# Changing an antibody Fv against thioredoxin

The target is thioredoxin: MPILQVVDSSFEAEVIKSDRIVLVDFWAHWCGPCRMIAPVVNEIANEYQNVIKVVKVDTDSNPAIAAEYGIRSIPTIMIFKNGTRVDTVIGAVPKSTLINTLDKYL

The starting Fv, with heavy (HC) and light (LC) chains each numbered sequentially: VH: EVQLVQSGAEVKKPGASVKVSCKASGYTFTVDFMHWVRQAPGQGLEWIGGIFPVDGATFYRRKFQGRVTMTADTSTSTVYMELSSLRSEDTAVYYCARETLESELAFSYWGQGTLVTVSS VL: DVQVTQSPSSLSASVGDRVTITCRSSQSLLESLPPNGLSWYLHKPGKAPQLLIYEISKRASGVPDRFSGSGSGTDFTLTISSLQPEDFATYYCQQFYRSTFTFGQGTKVEIK

In silico complex, binder last:
Amino acid sequence: MPILQVVDSSFEAEVIKSDRIVLVDFWAHWCGPCRMIAPVVNEIANEYQNVIKVVKVDTDSNPAIAAEYGIRSIPTIMIFKNGTRVDTVIGAVPKSTLINTLDKYL
Amino acid sequence: EVQLVQSGAEVKKPGASVKVSCKASGYTFTVDFMHWVRQAPGQGLEWIGGIFPVDGATFYRRKFQGRVTMTADTSTSTVYMELSSLRSEDTAVYYCARETLESELAFSYWGQGTLVTVSS
Amino acid sequence: DVQVTQSPSSLSASVGDRVTITCRSSQSLLESLPPNGLSWYLHKPGKAPQLLIYEISKRASGVPDRFSGSGSGTDFTLTISSLQPEDFATYYCQQFYRSTFTFGQGTKVEIK
């Protein structure tokens, strides 16, 4: 299932103004650990498809959003609720860590 | 073993579209990027774009933005490139290529190529 | 867009010669993440391209040690220490910068 790619110009509409909790995956093409967690993020997107919205932001192509949220390393997963960042997970973590983090806000 | 098998040669008229397929052997498909590169007669290699099949993320060279669409079918381990509004300059051999984690930012495995000819 | 220029465009050489090919980019790799997205390919008519060097200087699997890559910033070199009959081909450098791959225009190495 394709995950929506969000860019600097669409971030407000897709993440900030979303009625659902949004899981944002900050990544870049060159990031090996980002590629390794992509299947896990996709599994979560499928399993929670009626509950949350999952999007990806390429930090190479979207430096404004990366700078705004202080992205200093990737992968970084951020959880947004009602337009506000409520949590951040840094690095390639197990699926259970992402699920446990996400469940705090459901 | 890694093998990339492309669909056969195509002859098209200007203004038409072409869709080339590339079938990958193996299951490492989920962490690899798949790329499309072409070579027009007498010209060098030109990168068109790529796709990350696991989540459908695509990235295209600006020149092709709006004319190219890349898709993946993970159930068949196949990626596709569709190029629309064809012109004679699009006559080329089109290659798919695989970028693995072991040699990041480089294309380690290549398909056999697909000749697309655009002529009136 | 990044421009990548190879020099020379073509050359003639004999078996056993030392061959050097240069690749110059309009955009420094030192300003890139990662700063090493530069690779070299060999291409013969009727065959698919073959990866030779990635990450500036790493040889791909099965590539003979007569092939070496070096450089930094905007200037990079592929060296073939002793040209063999199978090395007559067109060579391409390729740079990654900001989600875009750019090939040089190619260098054709011909038998003298």
């Amino acid at each position: 299932m394709p995950i929506l790619q969000v860019v600097d110009s669409s971030f407000e509409a897709e993440v900030i103004k979303s009625d659902r909790i949004v899981l944002v995956d900050f990544w870049a093409h060159w990031c090996g650990p980002c590629r390794m967690i992509a299947p896990v993020v996709n599994e979560i997107a499928n399993e929670y498809q009626n509950v949350i919205k999952v999007v990806k932001v390429d930090t190479d192509s979207n430096p404004a959003i990366a700078a705004e949220y202080g992205i200093r390393s990737i992968p970084t997963i951020m959880i947004f609720k009602n337009g506000t960042r409520v949590d951040t997970v840094i690095g390639a973590v197990p699926k259970s860590t992402l699920i446990n983090t996400l469940d705090k806000y459901l | 073993e890694v093998q990339l098998v492309q669909s056969g040669a195509e002859v098209k008229k200007p203004g038409a579209s072409v869709k080339v397929s590339c079938k990958a052997s193996g299951y490492t498909f989920t962490v690899d990027f798949m790329h499309w590169v072409r070579q027009a007669p007498g010209q060098g290699l030109e990168w068109i774009g790529g796709i990350f099949p696991v989540d459908g993320a695509t990235f295209y060279r600006r020149k092709f933005q709006g004319r190219v669409t890349m898709t993946a079918d993970t159930s068949t381990s196949t990626v596709y490139m569709e190029l629309s509004s064809l012109r004679s300059e699009d006559t080329a051999v089109y290659y798919c290529a695989r970028e693995t984690l072991e040699s990041e930012l480089a294309f380690s495995y290549w398909g056999q190529g697909t000749l697309v000819t655009v002529s009136s | 867009d990044v421009q990548v220029t190879q020099s020379p465009s073509s050359l003639s050489a004999s078996v056993g010669d030392r061959v050097t090919i240069t690749c110059r980019s309009s955009q420094s790799l030192l300003e890139s993440l990662p700063p090493n997205g530069l690779s070299w390919y060999l291409h013969k008519p009727g065959k698919a391209p073959q990866l030779l060097i990635y990450e500036i200087s790493k040889r791909a699997s099965g590539v003979p040690d007569r092939f070496s890559g070096s450089g930094s910033g905007t200037d990079f070199t592929l060296t073939i220490s002793s040209l063999q009959p199978e090395d007559f081909a067109t060579y391409y450098c390729q740079q990654f910068y900001r989600s875009t791959f750019t090939f040089g225009q190619g260098t054709k190495v011909e038998i003298k």

Every structure and outcome here comes from comparing computed predictions, and none is measured.

## HC D55Q, HC E99L and LC P34W

We begin with three changes. HC Asp55 forms a salt bridge with target Lys56, HC Glu99 pairs with target Arg35 and hydrogen-bonds to His29, and LC Pro34 rests against target Trp30.

The combination is computed to be strongly unfavorable. No reliable binding arrangement emerges, plausibly because two salt bridges are removed, though the bulky tryptophan may contribute. The parent sequence stays, as it will unless a step improves on it.

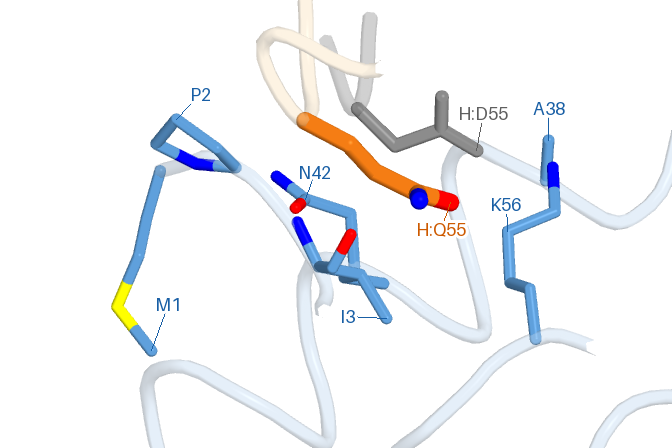
HC D55Q overlaid on the parent's pose, old side chain gray and new orange, with target residues including Ile3 and Lys56 in blue. Dashes in these pictures mark polar contacts in a single prediction; the discussion ignores those that don't recur across predictions.

## HC F52S

In CDR-H2, HC Phe52 lies against target Trp27, Arg35 and Ala38. Serine comes out far behind in the prediction, and the Fv cannot be placed with confidence. A small polar group probably cannot cover the surface that the ring does.

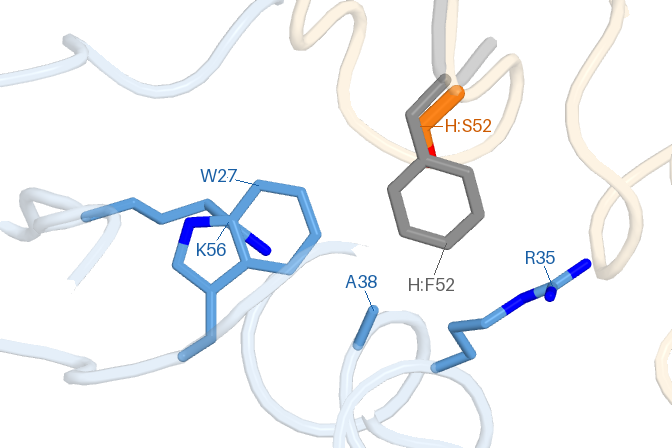
HC F52S beside target Trp27, Arg35 and Ala38.

## HC L101Y

Now take HC Leu101 in CDR-H3, which leans on target Arg35. Tyrosine is computed to be about neutral, so leucine stays. The ring reaches target Gly32 and Met36 instead, while HC Glu99 loses a backbone hydrogen bond to Arg35. Gains and losses may cancel.

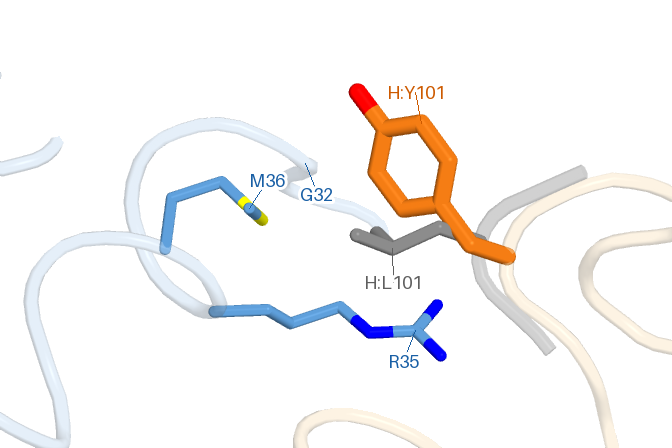
HC L101Y with target Gly32, Arg35 and Met36.

## HC V31T and LC E31D

HC Val31 in CDR-H1 touches target Met36 and makes a backbone hydrogen bond to Arg35. LC Glu31 has no lasting target contact.

This pair is expected to help, and both changes enter the parent sequence. Threonine keeps the hydrogen bond but loses the Met36 contact, and aspartate finds no steady partner. These contacts do not explain the gain.

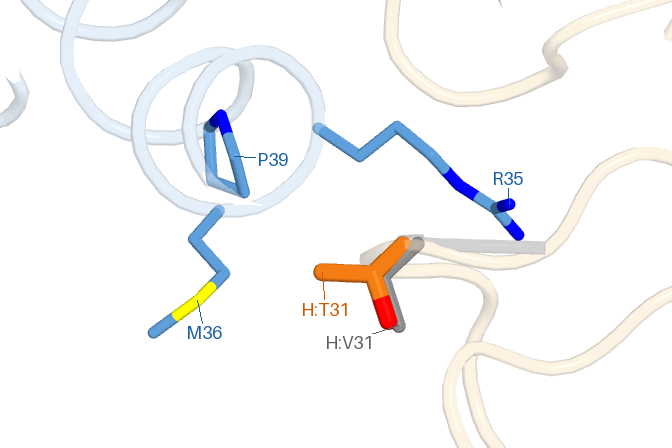
HC V31T near target Arg35, Met36 and Pro39.

## HC F59H and LC F101S

This step replaces two phenylalanines: HC Phe59, against target Trp27 and Asp58, and LC Phe101, against target His29. The result is computed to be unfavorable. Histidine keeps Trp27 and hydrogen-bonds to Asp58, but serine lets go of His29. Lost nonpolar contact at either position may outweigh the new bond.

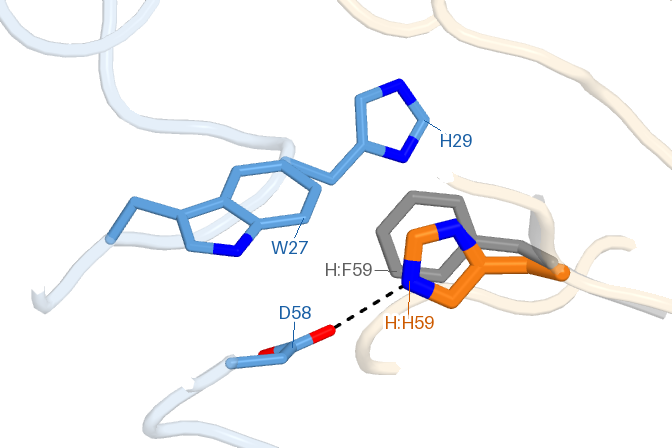
HC F59H among target Trp27, His29 and Asp58.

## HC T31A

We return to HC Thr31 and its backbone hydrogen bond to target Arg35. Alanine is expected to hurt, even though the bond survives and packing against Arg35 is added. Threonine's hydroxyl or branched shape may support the loop, but the contacts do not establish that.

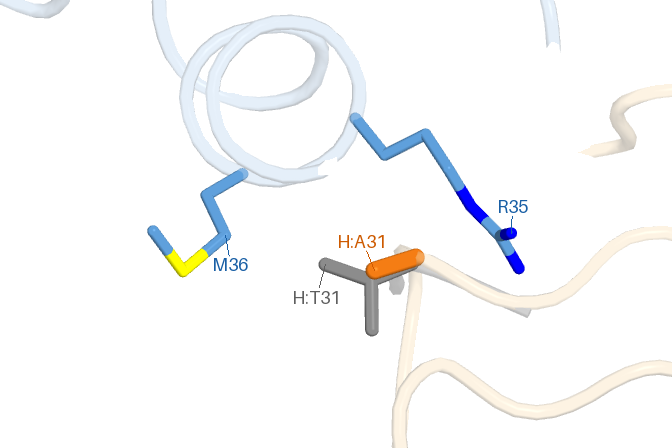
HC T31A next to target Arg35 and Met36.

## HC T30F, HC L105I and LC S99R

HC Thr30 grazes target Pro39, HC Leu105 sits against target Trp30, and LC Ser99 skims target Asp58, Asp60 and Ser61.

In the prediction, this variant falls behind. Phenylalanine settles onto Pro39 and arginine onto Asp60 and Ser61, but isoleucine leaves Trp30 and HC Phe59 loses target Trp27. New contacts at the rim perhaps fail to repay those lost at the tryptophans.

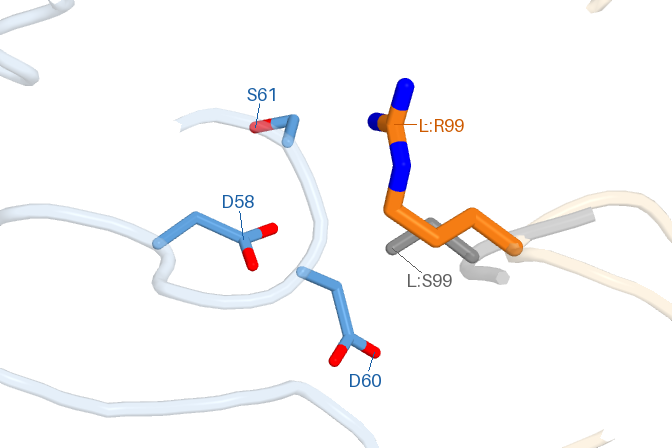
LC S99R with target Asp58, Asp60 and Ser61.

## HC F33Y, HC A57E and HC T100S

HC Phe33 meets target Trp27, His29 and Arg35. HC Ala57 fits against target Gln5 and Trp27, while HC Thr100 only brushes Arg35.

Together, the changes are expected to hurt badly, and no dependable complex is modelled. A long, charged glutamate in alanine's small space is one possible cause, although this step does not isolate it.

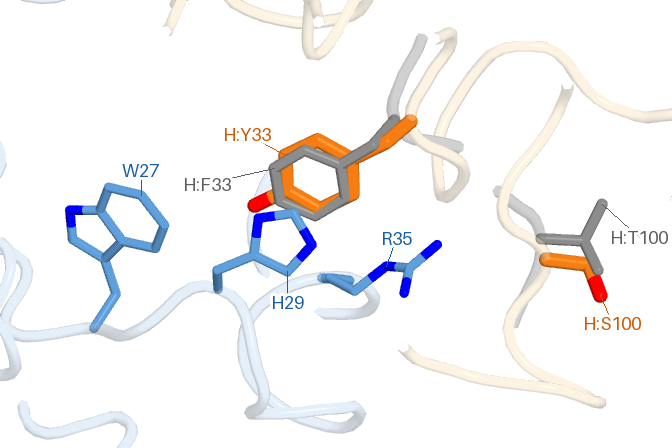
HC F33Y and HC T100S beside target Trp27, His29 and Arg35.

## HC F33Y and HC E104D

The same change at HC Phe33 now comes with one at HC Glu104, which lightly contacts target Trp30, Gly32 and Arg35. The pair comes out level in the prediction and is not kept.

Tyrosine retains the ring's three partners and hydrogen-bonds to the target His29 backbone. Aspartate forms a salt bridge with Arg35, while HC Phe52 loses target Trp27. Tyrosine thus seems tolerable, which points suspicion at the previous step's other changes.

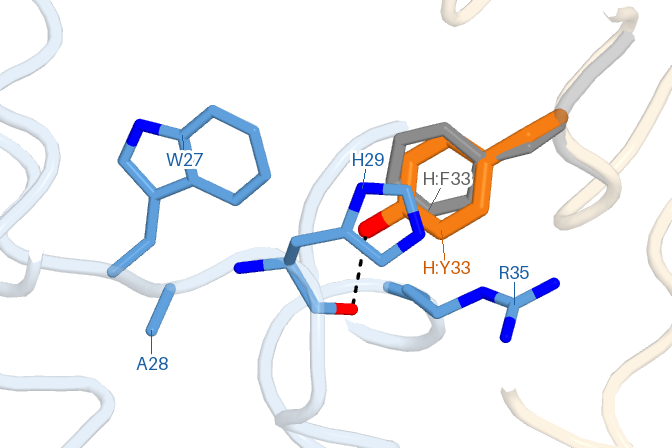
HC F33Y with target Trp27, Ala28, His29 and Arg35.

## HC F52K, LC L33W and LC F101S

Here HC Phe52 covers target Trp27, Arg35 and Ala38, LC Leu33 touches Trp30, and LC Phe101 touches His29. The computed effect is highly unfavorable, leaving the Fv's placement uncertain. Given the serine result at HC 52, losing that ring may be enough, and lysine would also bring positive charge near target Arg35.

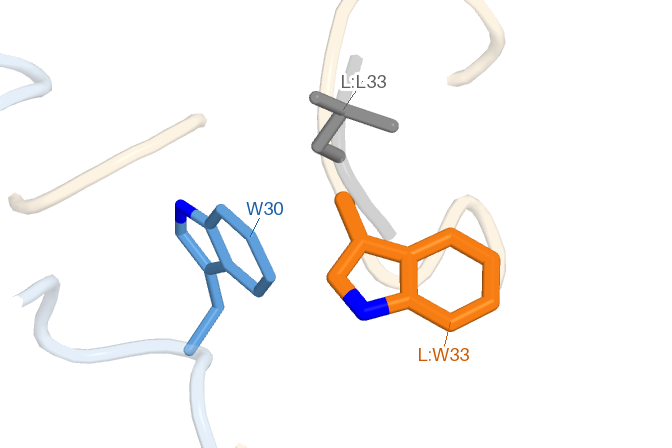
LC L33W overlaid on the parent's pose, beside target Trp30.

## HC H35T

HC His35 makes only glancing contact with target His29. Threonine is expected to make little difference, so histidine remains. The contact fades, suggesting that it contributes little.

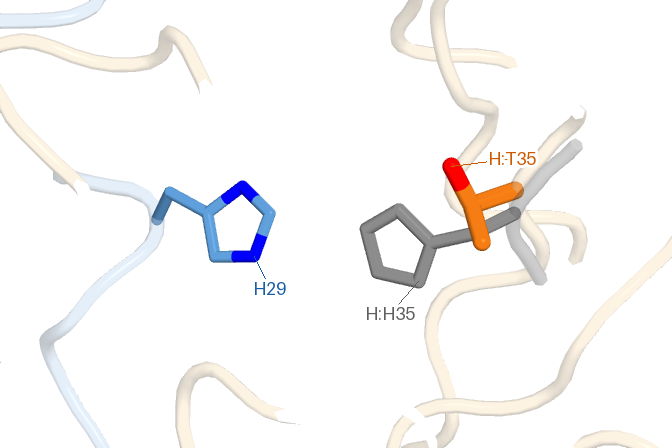
HC H35T near target His29.

## LC R98L

In CDR-L3, LC Arg98 just reaches target Asp60. Leucine comes out behind in the prediction. It has no stable target contact, and HC Leu105 slips off target Trp30. Arginine may offer a charge attraction to Asp60 that needs little direct contact.

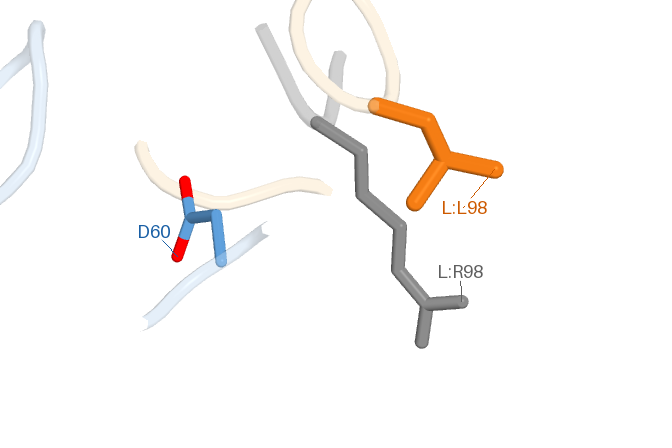
LC R98L with target Asp60.

## LC P35K

LC Pro35 in CDR-L1 has no consistent target partner. Lysine is computed to be favorable and joins the parent sequence. It only grazes target Trp30, and HC Phe52 loses target Trp27, so the contacts offer no clear explanation. Replacing proline may relax the loop.

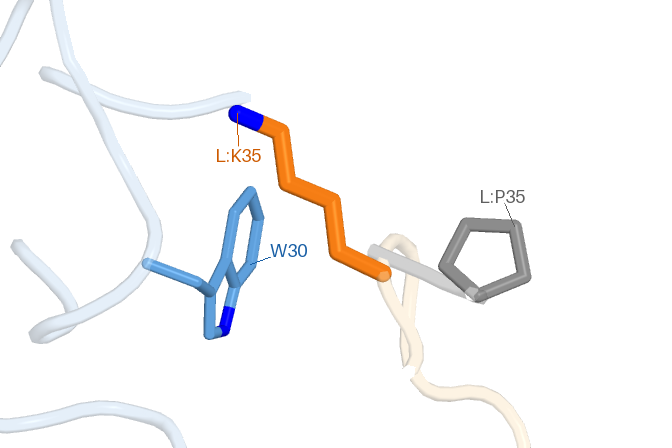
LC P35K beside target Trp30.

## HC E104L, HC L105G and LC F101L

HC Glu104 skims target Trp30, Gly32 and Arg35, HC Leu105 rests on Trp30, and LC Phe101 rests on target His29. The prediction puts this variant ahead, and all three changes carry forward.

HC Leu104 brushes Trp30 and Arg35, while the other two new residues make no steady contact. HC Phe52 regains target Trp27, though HC Thr58 loses its hydrogen bond to target Gln5 and HC Glu99 its packing on His29. Less bulk may let the loops settle differently, but no single change can take the credit.

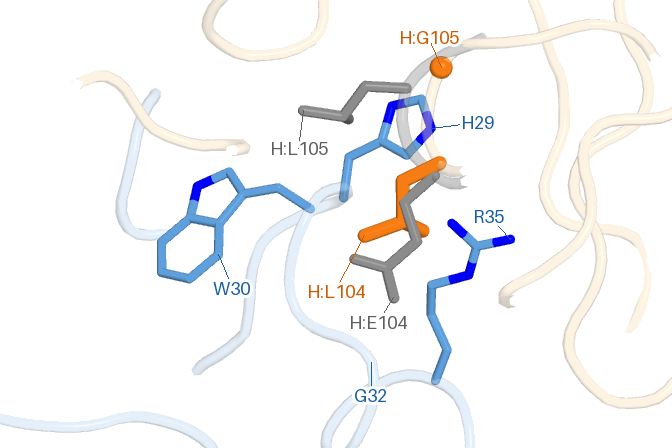
HC E104L and HC L105G with target His29, Trp30, Gly32 and Arg35.

## HC F52L, HC F59P and LC F96L

This step replaces three aromatic rings. HC Phe52 contacts target Trp27, Arg35 and Ala38; HC Phe59 contacts Trp27, His29 and Asp58; and LC Phe96 contacts His29.

The variant lands far behind in the prediction. All three replacements make only faint contact, and new hydrogen bonds from LC Ser99 to target Asp60 do not compensate. This surface probably needs broad aromatic faces.

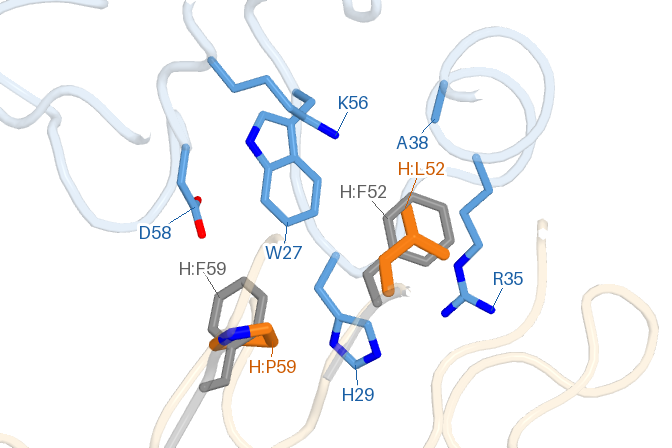
HC F52L and HC F59P among target Trp27, His29, Arg35, Ala38, Lys56 and Asp58.

## HC V31T, E104L and L105G with LC E31D, P35K and F101L

The best design carries these six changes and comes out far ahead of the start in the prediction: VH: EVQLVQSGAEVKKPGASVKVSCKASGYTFTTDFMHWVRQAPGQGLEWIGGIFPVDGATFYRRKFQGRVTMTADTSTSTVYMELSSLRSEDTAVYYCARETLESLGAFSYWGQGTLVTVSS VL: DVQVTQSPSSLSASVGDRVTITCRSSQSLLDSLPKNGLSWYLHKPGKAPQLLIYEISKRASGVPDRFSGSGSGTDFTLTISSLQPEDFATYYCQQFYRSTLTFGQGTKVEIK

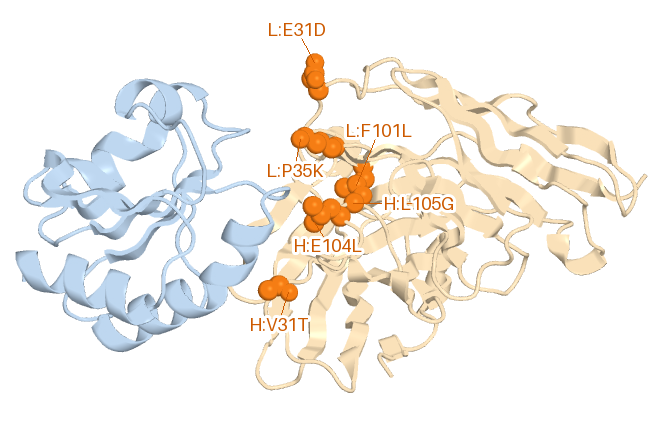
The final complex, with target pale blue, binder pale orange and side chains that differ from the start as orange spheres.

So what does thioredoxin want? The predictions favor aromatic side chains at HC 33, 52 and 59 and LC 96, gathered around target Trp27, His29 and Arg35. The evidence is clearest for HC Phe52.

Around these rings, they favor complementary charges: HC Asp55 for target Lys56, HC Glu99 for Arg35, and LC Arg98 for Asp60, all salt bridges in the final model. Nonpolar LC Leu33 and Pro34 cover target Trp30. Threonine is preferred to alanine at HC 31, and lysine to proline at LC 35.

The predictions argue against shrinking the central rings or removing the paired charges and, less certainly, against a large charged residue at HC 57. Extra contacts alone do not assure better predicted binding.